The target is a nuclear transport factor 2 family protein from Streptomycetaceae.

Target sequence: MADQSLGAADRLDIIDTCRRMARCVDDRRWRELGELVAEEIELDYSDVSGRTPVRYTRAEYTKHSAALLANEPVTQHQVASHIVEGSGDRARCISQFQATHVLPGTNGDPVWALGGQYDMGLIKTDGRWQIRSIRATRRWTTGNWQVVVAGRTPVAATTGG

Starting minibinder: SVREAAARFATPEQREQVAEYLRKFSDEEIAKMEKTAGHGPIDGVILAGLLNEVERRKAEREQ

In silico complex, binder last:
Amino acid sequence: MADQSLGAADRLDIIDTCRRMARCVDDRRWRELGELVAEEIELDYSDVSGRTPVRYTRAEYTKHSAALLANEPVTQHQVASHIVEGSGDRARCISQFQATHVLPGTNGDPVWALGGQYDMGLIKTDGRWQIRSIRATRRWTTGNWQVVVAGRTPVAATTGG
Amino acid sequence: SVREAAARFATPEQREQVAEYLRKFSDEEIAKMEKTAGHGPIDGVILAGLLNEVERRKAEREQ
């Protein structure tokens, strides 16, 4: 049997894994985030960034994710509308997301937000579903882009004053 | 390219918000930010801003 339909338990586990990724980021639970991803993870943001996909180890991925939020903005993701496809030990989970960033101290509004779609690939290893790839697309943004830039600059410049 | 992607996804005003904020950083800080950018779903706009600022500063030094 080349393909085997995913059962209800697998579908629930896949969705939960994808949901937990965003929550780990919002709560800065980087070790737990690492447990949700495979040993290597591919990030494909080429449609948005203009760069080729990048492959990280689990450790590199969590370090990179933390660096994007190094100045500790408040972030809140809402992820929904999950569609799960797959068979056997491989799955794909497509979802819609909105994420809000808040960081006072920039010039202007302290809020920035975006909406888009995740397309995640997962693999089941030793009984656990783990994310092995993320493709994200952006549909819209709103608010002050300085919030995003400030949120990823781990700047002691404000402490030097 | 990264700059073409940024133009599709951000208005000139939004791109100026990024550019305005980046001007406060040293050359060294800008270079570090450029090395880490470009691997997230919003990074094209920010990376384009960083590349533009690097080029702007290089042009100023050559004058």
């Amino acid at each position: 049997m080349a393909d085997q339909s995913l059962g209800a338990a697998d579908r629930l586990d896949i969705i939960d894994t994808c949901r937990r990724m965003a929550r780990c980021v919002d709560d800065r639970r980087w070790r737990e985030l690492g447990e949700l991803v495979a040993e290597e993870i591919e990030l494909d943001y080429s449609d948005v960034s203009g760069r080729t996909p990048v492959r990280y180890t689990r450790a590199e991925y969590t370090k990179h994710s933390a660096a994007l939020l190094a100045n500790e903005p408040v972030t809140q993701h809402q992820v929904a509308s999950h569609i799960v496809e797959g068979s056997g030990d491989r799955a794909r989970c497509i979802s819609q997301f909105q994420a809000t960033h808040v960081l006072p101290g920039t010039n202007g509004d302290p809020v920035w937000a975006l909406g888009g779609q995740y397309d995640m690939g997962l693999i089941k290893t030793d009984g656990r579903w783990q994310i092995r790839s993320i493709r994200a697309t952006r549909r819209w943004t709103t608010g002050n882009w300085q919030v995003v830039v400030a949120g990823r600059t781990p700047v002691a410049a404000t402490t030097g004053g | 390219s990264v700059r073409e992607a940024a133009a599709r996804f951000a208005t000139p005003e939004q791109r100026e918000q990024v550019a305005e904020y980046l001007r406060k950083f040293s050359d060294e800080e800008i270079a570090k930010m450029e090395k880490t950018a470009g691997h997230g779903p919003i990074d094209g706009v920010i990376l384009a801003g960083l590349l533009n600022e690097v080029e702007r500063r290089k042009a100023e030094r050559e004058q």

All structures and binding outcomes described here are computed rather than measured.

The first variant makes the changes Ala5→Val/Gln17→Asn/Asp43→Trp in the starting binder, which is the parent until a variant improves on it. Ala5 grazes target Val48, Gln17 hydrogen-bonds with target Trp145 and Gln146, and Asp43 forms a salt bridge with target Arg152. What the variant does to predicted binding is reduce it sharply, and no reliable pose emerges. Replacing a charge partner with a bulky ring is a plausible cause, though the other changes may contribute.

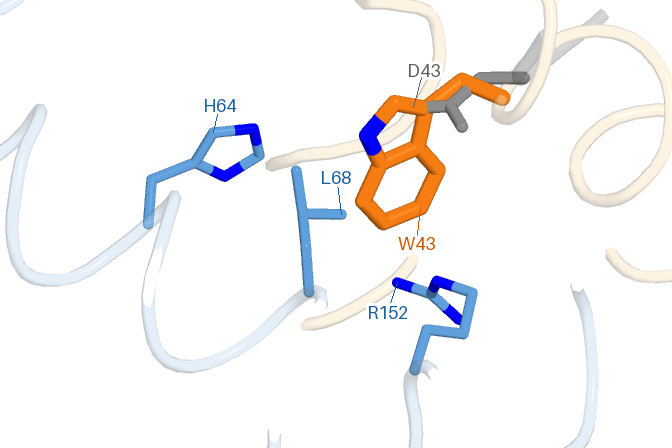
Asp43→Trp near target His64, Leu68 and Arg152, with the old side chain gray, the new one orange and target residues blue. Here and below, any dashes link polar atoms that lie close in one sampled model; the text goes by what most predictions agree on, which may be fewer bonds.

In Phe9→Val/Gln17→Thr/Tyr21→His, the binder exchanges Gln17 and two aromatics: Phe9, which rests on target Arg138, and Tyr21, which covers target Gln146, Val149 and Ala150. The predicted effect is neutral, and the parent stays. In a shifted pose, Val9 keeps Arg138, His21 gives up Ala150, and Thr17 finds no steady partner. New contacts from binder His39 to target Tyr56 and His64 may offset the losses.

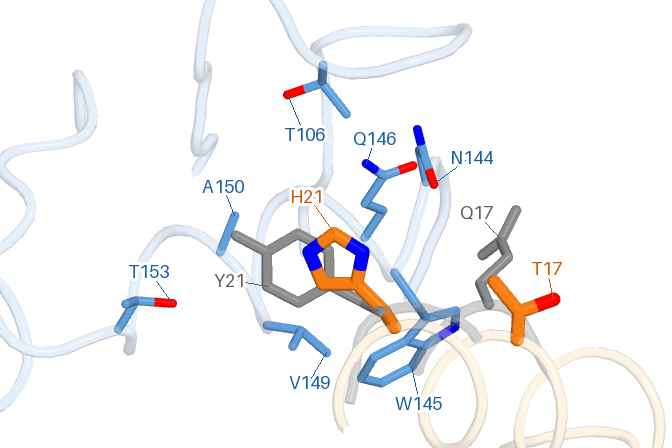
Tyr21→His and Gln17→Thr beside target Trp145, Gln146, Val149 and Ala150.

Tyr21→Met alone replaces the ring lying across target Gln146, Val149 and Ala150. The binder is predicted to perform like the parent, so the change is set aside. Met21 still reaches Gln146 and Val149, but the pose moves: binder Gln17 and Glu20 lose their hydrogen bonds, while binder Arg8 gains a salt bridge to target Asp47. An aromatic ring at position 21 appears dispensable.

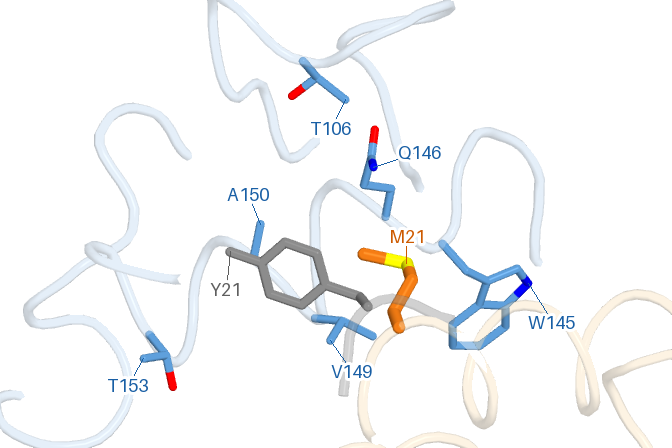
Tyr21→Met with target Gln146, Val149, Ala150 and Thr153.

Next is Leu22→Ile/Ile42→Ala/Asp43→Glu. Leu22 brushes target Val149, Ile42 sits in a binder loop against target Trp112, Trp145 and Val148, and Asp43 pairs with target Arg152. Predicted binding improves, and this variant becomes the parent. Ile22 remains peripheral, Ala42 retains Trp112 and Val148, and Glu43 adds packing to the salt bridge. Binder Thr36 and Gly38 gain hydrogen bonds to target Arg152 and Ser49, respectively. A smaller residue at 42 may let the loop settle closer, but the credit cannot be divided among the changes.

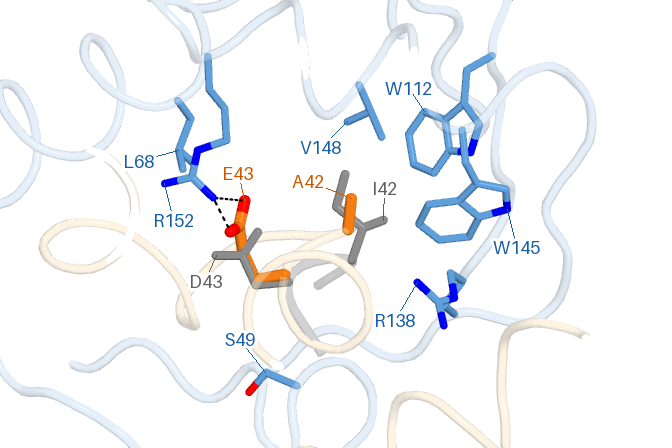
Ile42→Ala and Asp43→Glu among target Trp112, Trp145, Val148 and Arg152.

Pro41→Phe alters the same loop, where the proline touches target Tyr45 and Leu114 and its backbone hydrogen-bonds to target Arg138. Relative to the parent, this does essentially nothing to predicted binding, and proline is retained. Phe41 reaches a much wider target surface, including Val48, Phe97, Tyr118 and Ala136. The added packing may be cancelled by the loss of proline's rigidity.

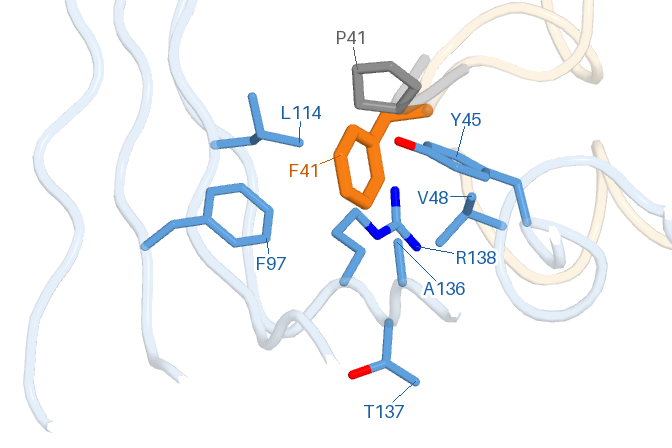
Pro41→Phe among target Tyr45, Val48, Phe97, Leu114 and Arg138.

Gly38→Glu/Gly40→Tyr/Pro41→Leu replaces that proline along with the nearby glycines. The Gly38 backbone bonds to target Ser49, and Gly40 lies lightly against target Tyr45 and Val48. The predicted effect is strongly unfavorable, and the variant, which cannot be placed with confidence, is dropped. Glycine permits tight turns and proline restrains the backbone, so replacing them together probably disturbs the loop's shape or crowds the site.

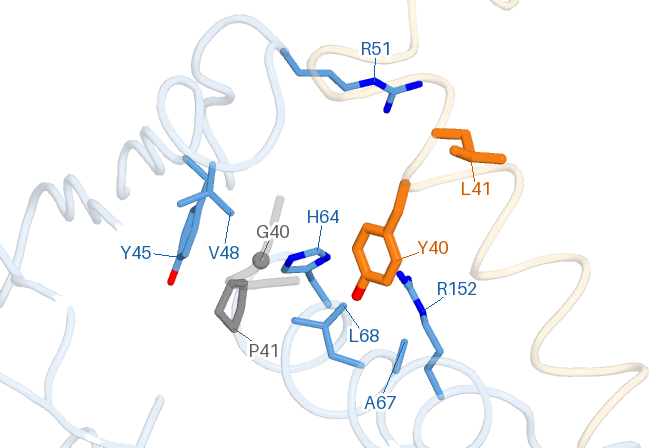
Pro41→Leu and Gly40→Tyr laid onto the parent's pose, near target Tyr45, Val48, His64 and Leu68.

Ala37→Val/His39→Asn/Glu43→Lys comes next. The Ala37 backbone bonds to target Arg51, His39 contacts target Arg51, Val54 and His64, and Glu43 bridges to target Arg152. The binder is predicted to underperform the parent by a wide margin and is discarded. There is no trustworthy pose to inspect. Repulsion between Lys43 and target Arg152 is a likely contributor, although it is not tested alone.

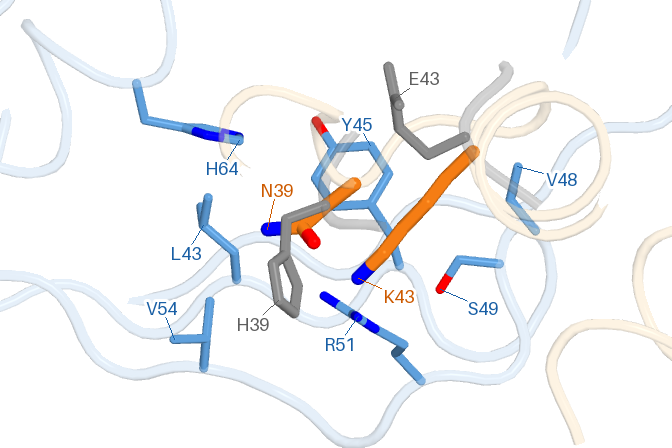
His39→Asn and Glu43→Lys laid onto the parent's pose, near target Tyr45, Arg51, Val54 and His64.

Phe9→Met/Ala37→Leu changes a first-helix residue lying on target Asp47, Val48 and Arg138, together with the loop alanine bonded to target Arg51. Predicted binding improves over the parent, and both changes carry forward. Met9 keeps Val48 and Arg138 and adds a backbone hydrogen bond to the latter. Leu37 only skims Arg51, but the binder's Gly38 backbone switches to that arginine from target Ser49, and binder Ala42 now reaches target Trp145. The gain may reflect a better seating of helix and loop together.

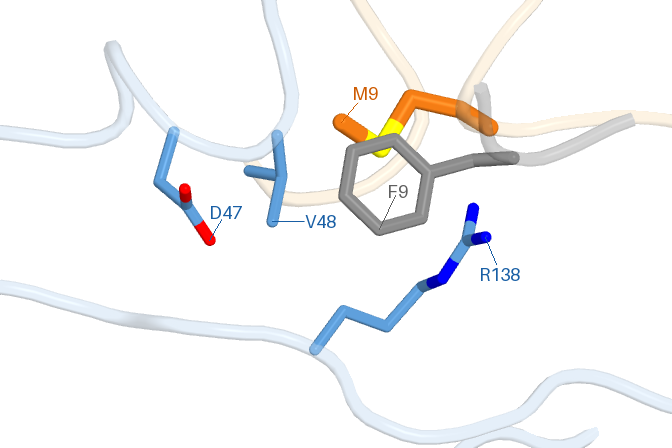
Phe9→Met with target Asp47, Val48 and Arg138.

In Met9→Glu/Ala42→Ile, the outgoing methionine contacts target Val48 and Arg138, and the alanine contacts target Trp112, Trp145 and Val148. The variant reduces predicted binding and is not kept. Glu9 adds a salt bridge to Arg138 and Ile42 has the same partners as alanine, yet binder His39 loses its bond to target His64 and binder Pro41 leaves target Leu114. Bulk at 42 may displace the loop, but desolvating Glu9 could also be costly.

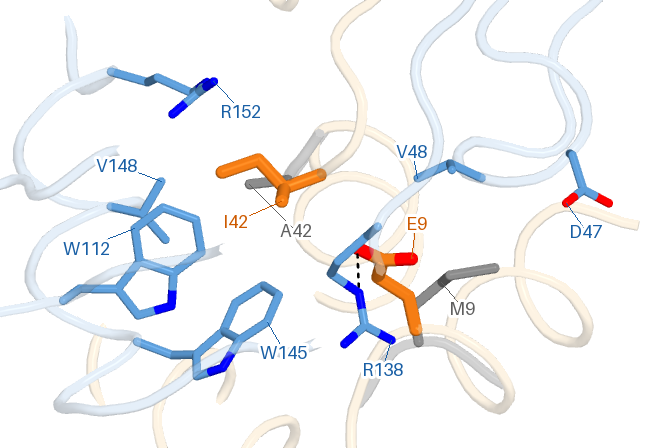
Ala42→Ile and Met9→Glu with target Val48, Trp112, Arg138, Trp145 and Val148.

Gln14→Val/Lys24→His/Pro41→Met replaces a second-helix glutamine resting on target Trp145, a lysine just reaching target Asn107, and the loop proline on target Tyr45 and Leu114. The computed effect is strongly unfavorable, and the parent stands. No dependable pose shows why. Since position 41 tolerates phenylalanine, losing proline is unlikely to be the whole explanation; methionine may fit poorly, or Gln14 may matter.

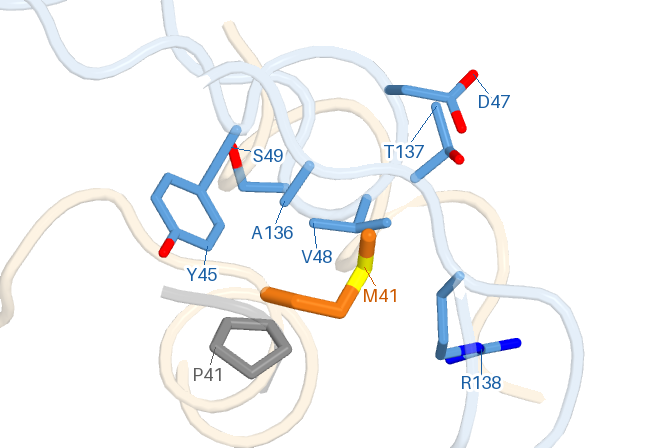
Pro41→Met laid onto the parent's pose, near target Tyr45, Val48 and Arg138.

Val2→Ile/Leu37→Phe enlarges two lightly engaged residues, Val2 near target Ser49, Gly50 and Arg51, and Leu37 near the same arginine. The binder is predicted to underperform the parent and is set aside. Ile2 settles on Gly50 and Arg51, and Phe37 on target Leu68 and Arg152. However, binder Gln17 and Glu20 lose hydrogen bonds to target Trp145 and Gln146, suggesting that the local packing comes at the expense of fit elsewhere.

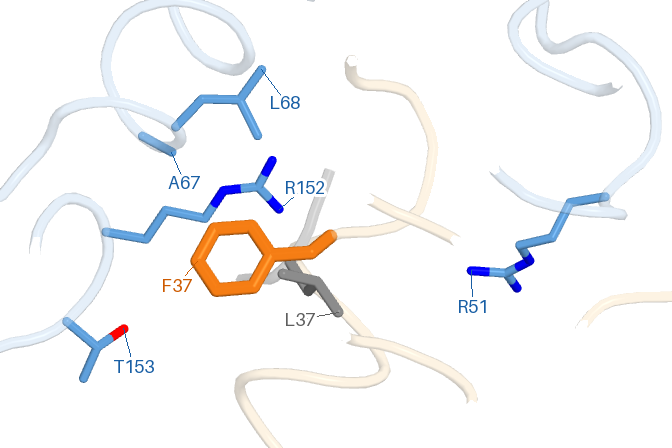
Leu37→Phe with target Arg51, Leu68 and Arg152.

Glu43→Asp restores the starting residue in the fourth helix, where glutamate both lies against target Arg152 and pairs with its charge. Predicted binding improves, and this becomes the parent. Asp43 keeps only the salt bridge, while binder Gln17, Phe25 and His39 gain contacts with target Trp145, Val149 and Thr52, respectively. The shorter acid may draw the binder closer, which suggests that the earlier gain with Glu43 came from the accompanying changes.

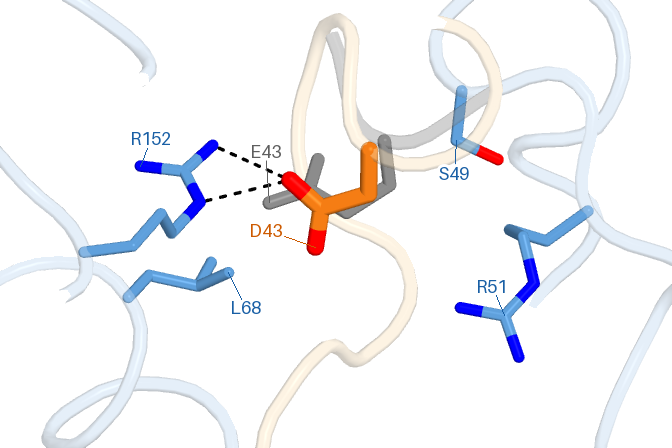
Glu43→Asp with target Ser49, Arg51 and Arg152.

Lys32→Glu reverses the charge of a third-helix residue that has no consistent target partner. It does essentially nothing to predicted binding and is not adopted. Glu32 only grazes target Pro154, and small gains and losses elsewhere seem to balance. Charge here probably matters little by itself.

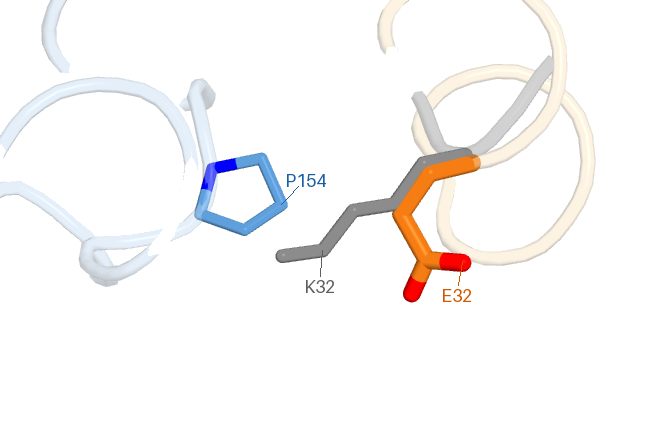
Lys32→Glu near target Pro154.

Lys32→Glu/Asp43→Glu combines that reversal with a lengthening of the acid paired to target Arg152. The predicted effect is strongly unfavorable, and the parent stays. Glu32 finds no partner and Glu43 keeps the bridge, but binder Met9, Gln17 and Phe25 lose packing on target Ser49, Trp145 and Val149, respectively. This fits a preference for aspartate at 43, though the contacts do not explain so large a drop.

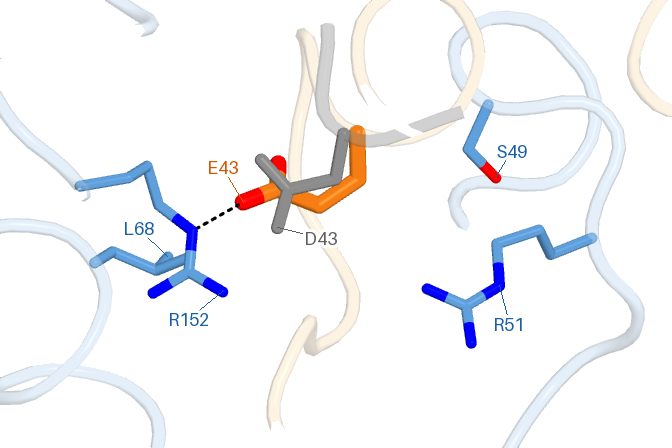
Asp43→Glu beside target Arg51, Leu68 and Arg152.

Phe25→Leu/Lys32→Glu/Asp43→Glu repeats both changes and also replaces the loop phenylalanine lying on target Val149. The binder is predicted to perform like the parent, which is retained. Leu25 brushes target Thr153, Glu43 holds its bridge, and binder Glu32 and Met33 meet target Pro154. Only Leu25 distinguishes this variant from the previous one, so it accounts for the recovery, perhaps by letting the third helix approach the target.

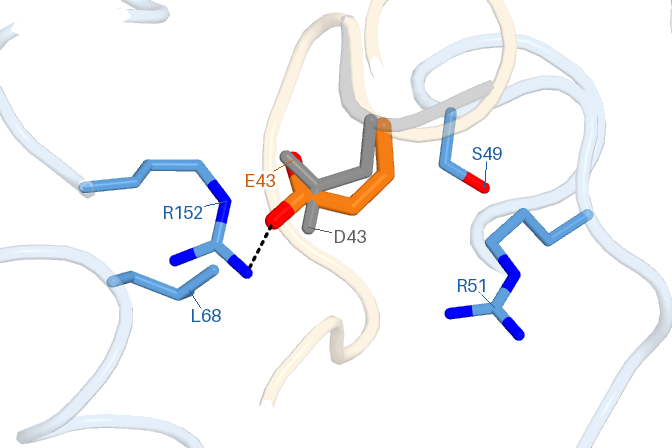
Asp43→Glu with target Ser49, Arg51, Leu68 and Arg152.

In Tyr21→Leu/Leu37→Glu/Gly40→Gln, the tyrosine covers target Gln146, Val149 and Ala150, the leucine leans on target Arg152, and the glycine skims target Val48, His64 and their surroundings. Predicted binding deteriorates sharply, and the variant is dropped. Leu21 gives up Ala150, Glu37 bridges to Arg152, and Gln40 hydrogen-bonds to target Tyr45, Thr52 and Tyr56. But the binder shifts, and its Met9 loses target Val48, Ser49 and Arg138. A side chain at 40 may lever it out of place.

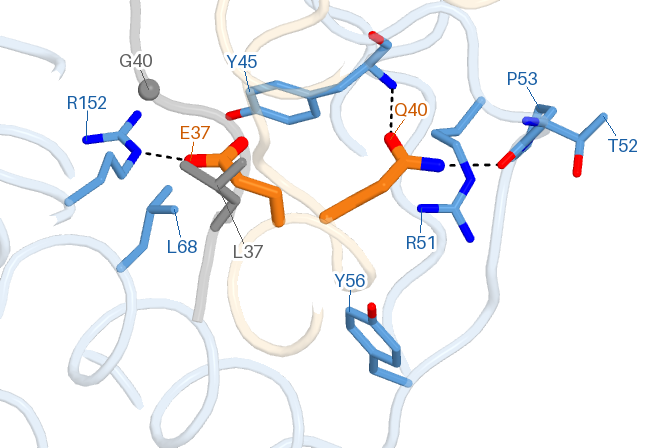
Gly40→Gln and Leu37→Glu, with the parent laid onto the new pose, near target Tyr45, Thr52, Tyr56 and Arg152.

Glu29→Thr alters a third-helix residue at the edge of the interface, close to target Ala156. It reduces predicted binding and is not kept. Thr29 rests on target Ala157, while binder Met9 and Gln17 lose hydrogen bonds to target Arg138 and Trp145. Threonine suits helices less well than glutamate and may subtly alter the binder's seating.

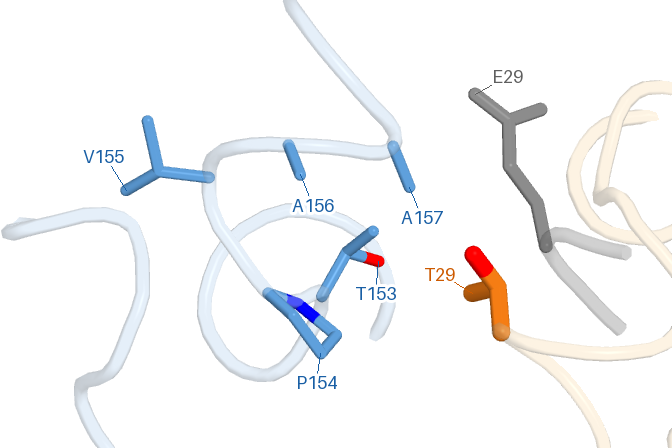
Glu29→Thr near target Pro154, Ala156 and Ala157.

Phe25→Leu/Glu29→Thr/Lys32→Arg joins that change to replacements of the phenylalanine on target Val149 and the unengaged lysine. The predicted effect is favorable, and all three are kept. Leu25 lies on target Thr153, Thr29 stays peripheral, binder Arg32 and Met33 contact target Pro154, and binder Ile22 takes up Val149. As Thr29 is unfavorable alone, the gain probably depends on Leu25, Arg32 or the combination.

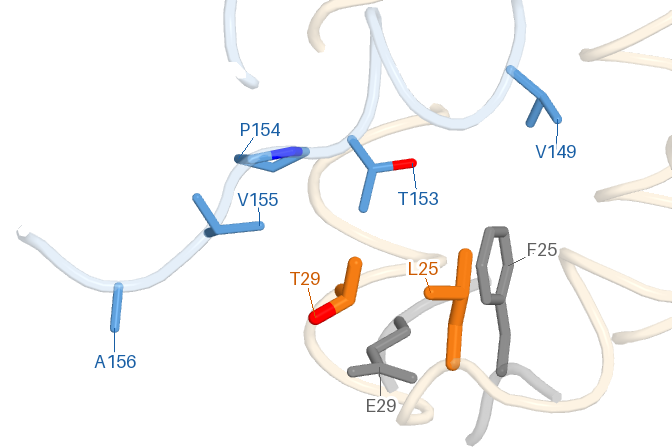
Phe25→Leu and Glu29→Thr with target Val149, Thr153 and Pro154.

This last variant is the best overall, with a confidently modelled interface and far better predicted binding than the start. It carries Phe9→Met/Leu22→Ile/Phe25→Leu/Glu29→Thr/Lys32→Arg/Ala37→Leu/Ile42→Ala.

Final sequence: SVREAAARMATPEQREQVAEYIRKLSDETIARMEKTLGHGPADGVILAGLLNEVERRKAEREQ

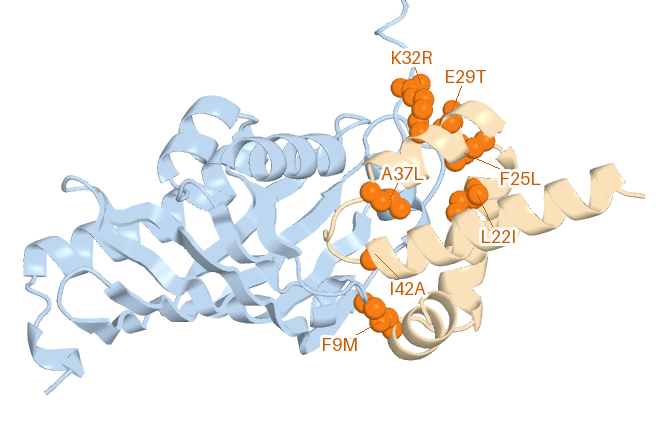
The final complex, with the target pale blue, the binder pale orange and side chains that differ from the start as orange spheres.

The predictions favor a compact binder loop with glycines at 38 and 40, His39 against target Tyr45 and Tyr56, proline at 41 (phenylalanine is tolerated), and a small residue at 42 against target Trp112, Trp145 and Val148. Position 43 calls for an acid facing target Arg152, preferably aspartate, the only gain over a parent made by a lone change. Along the second helix, binder Gln14, Gln17, Val18 and Glu20 supply packing and hydrogen bonds around target Trp145 and Gln146, while Tyr21, which is replaceable, and Ile22 cover target Val149. Nonaromatic hydrophobic residues at 9, 25 and 37 are favored in the combinations tried, with binder Leu25, Arg32 and Met33 meeting target Thr153 and Pro154.

The predictions disfavor variants that remove the acid at 43, put a large side chain at 40 or add bulk at 42, though each of these comes with other changes. A new local contact is no assurance of better predicted binding, particularly when it loosens the hold of binder Met9 or Gln17.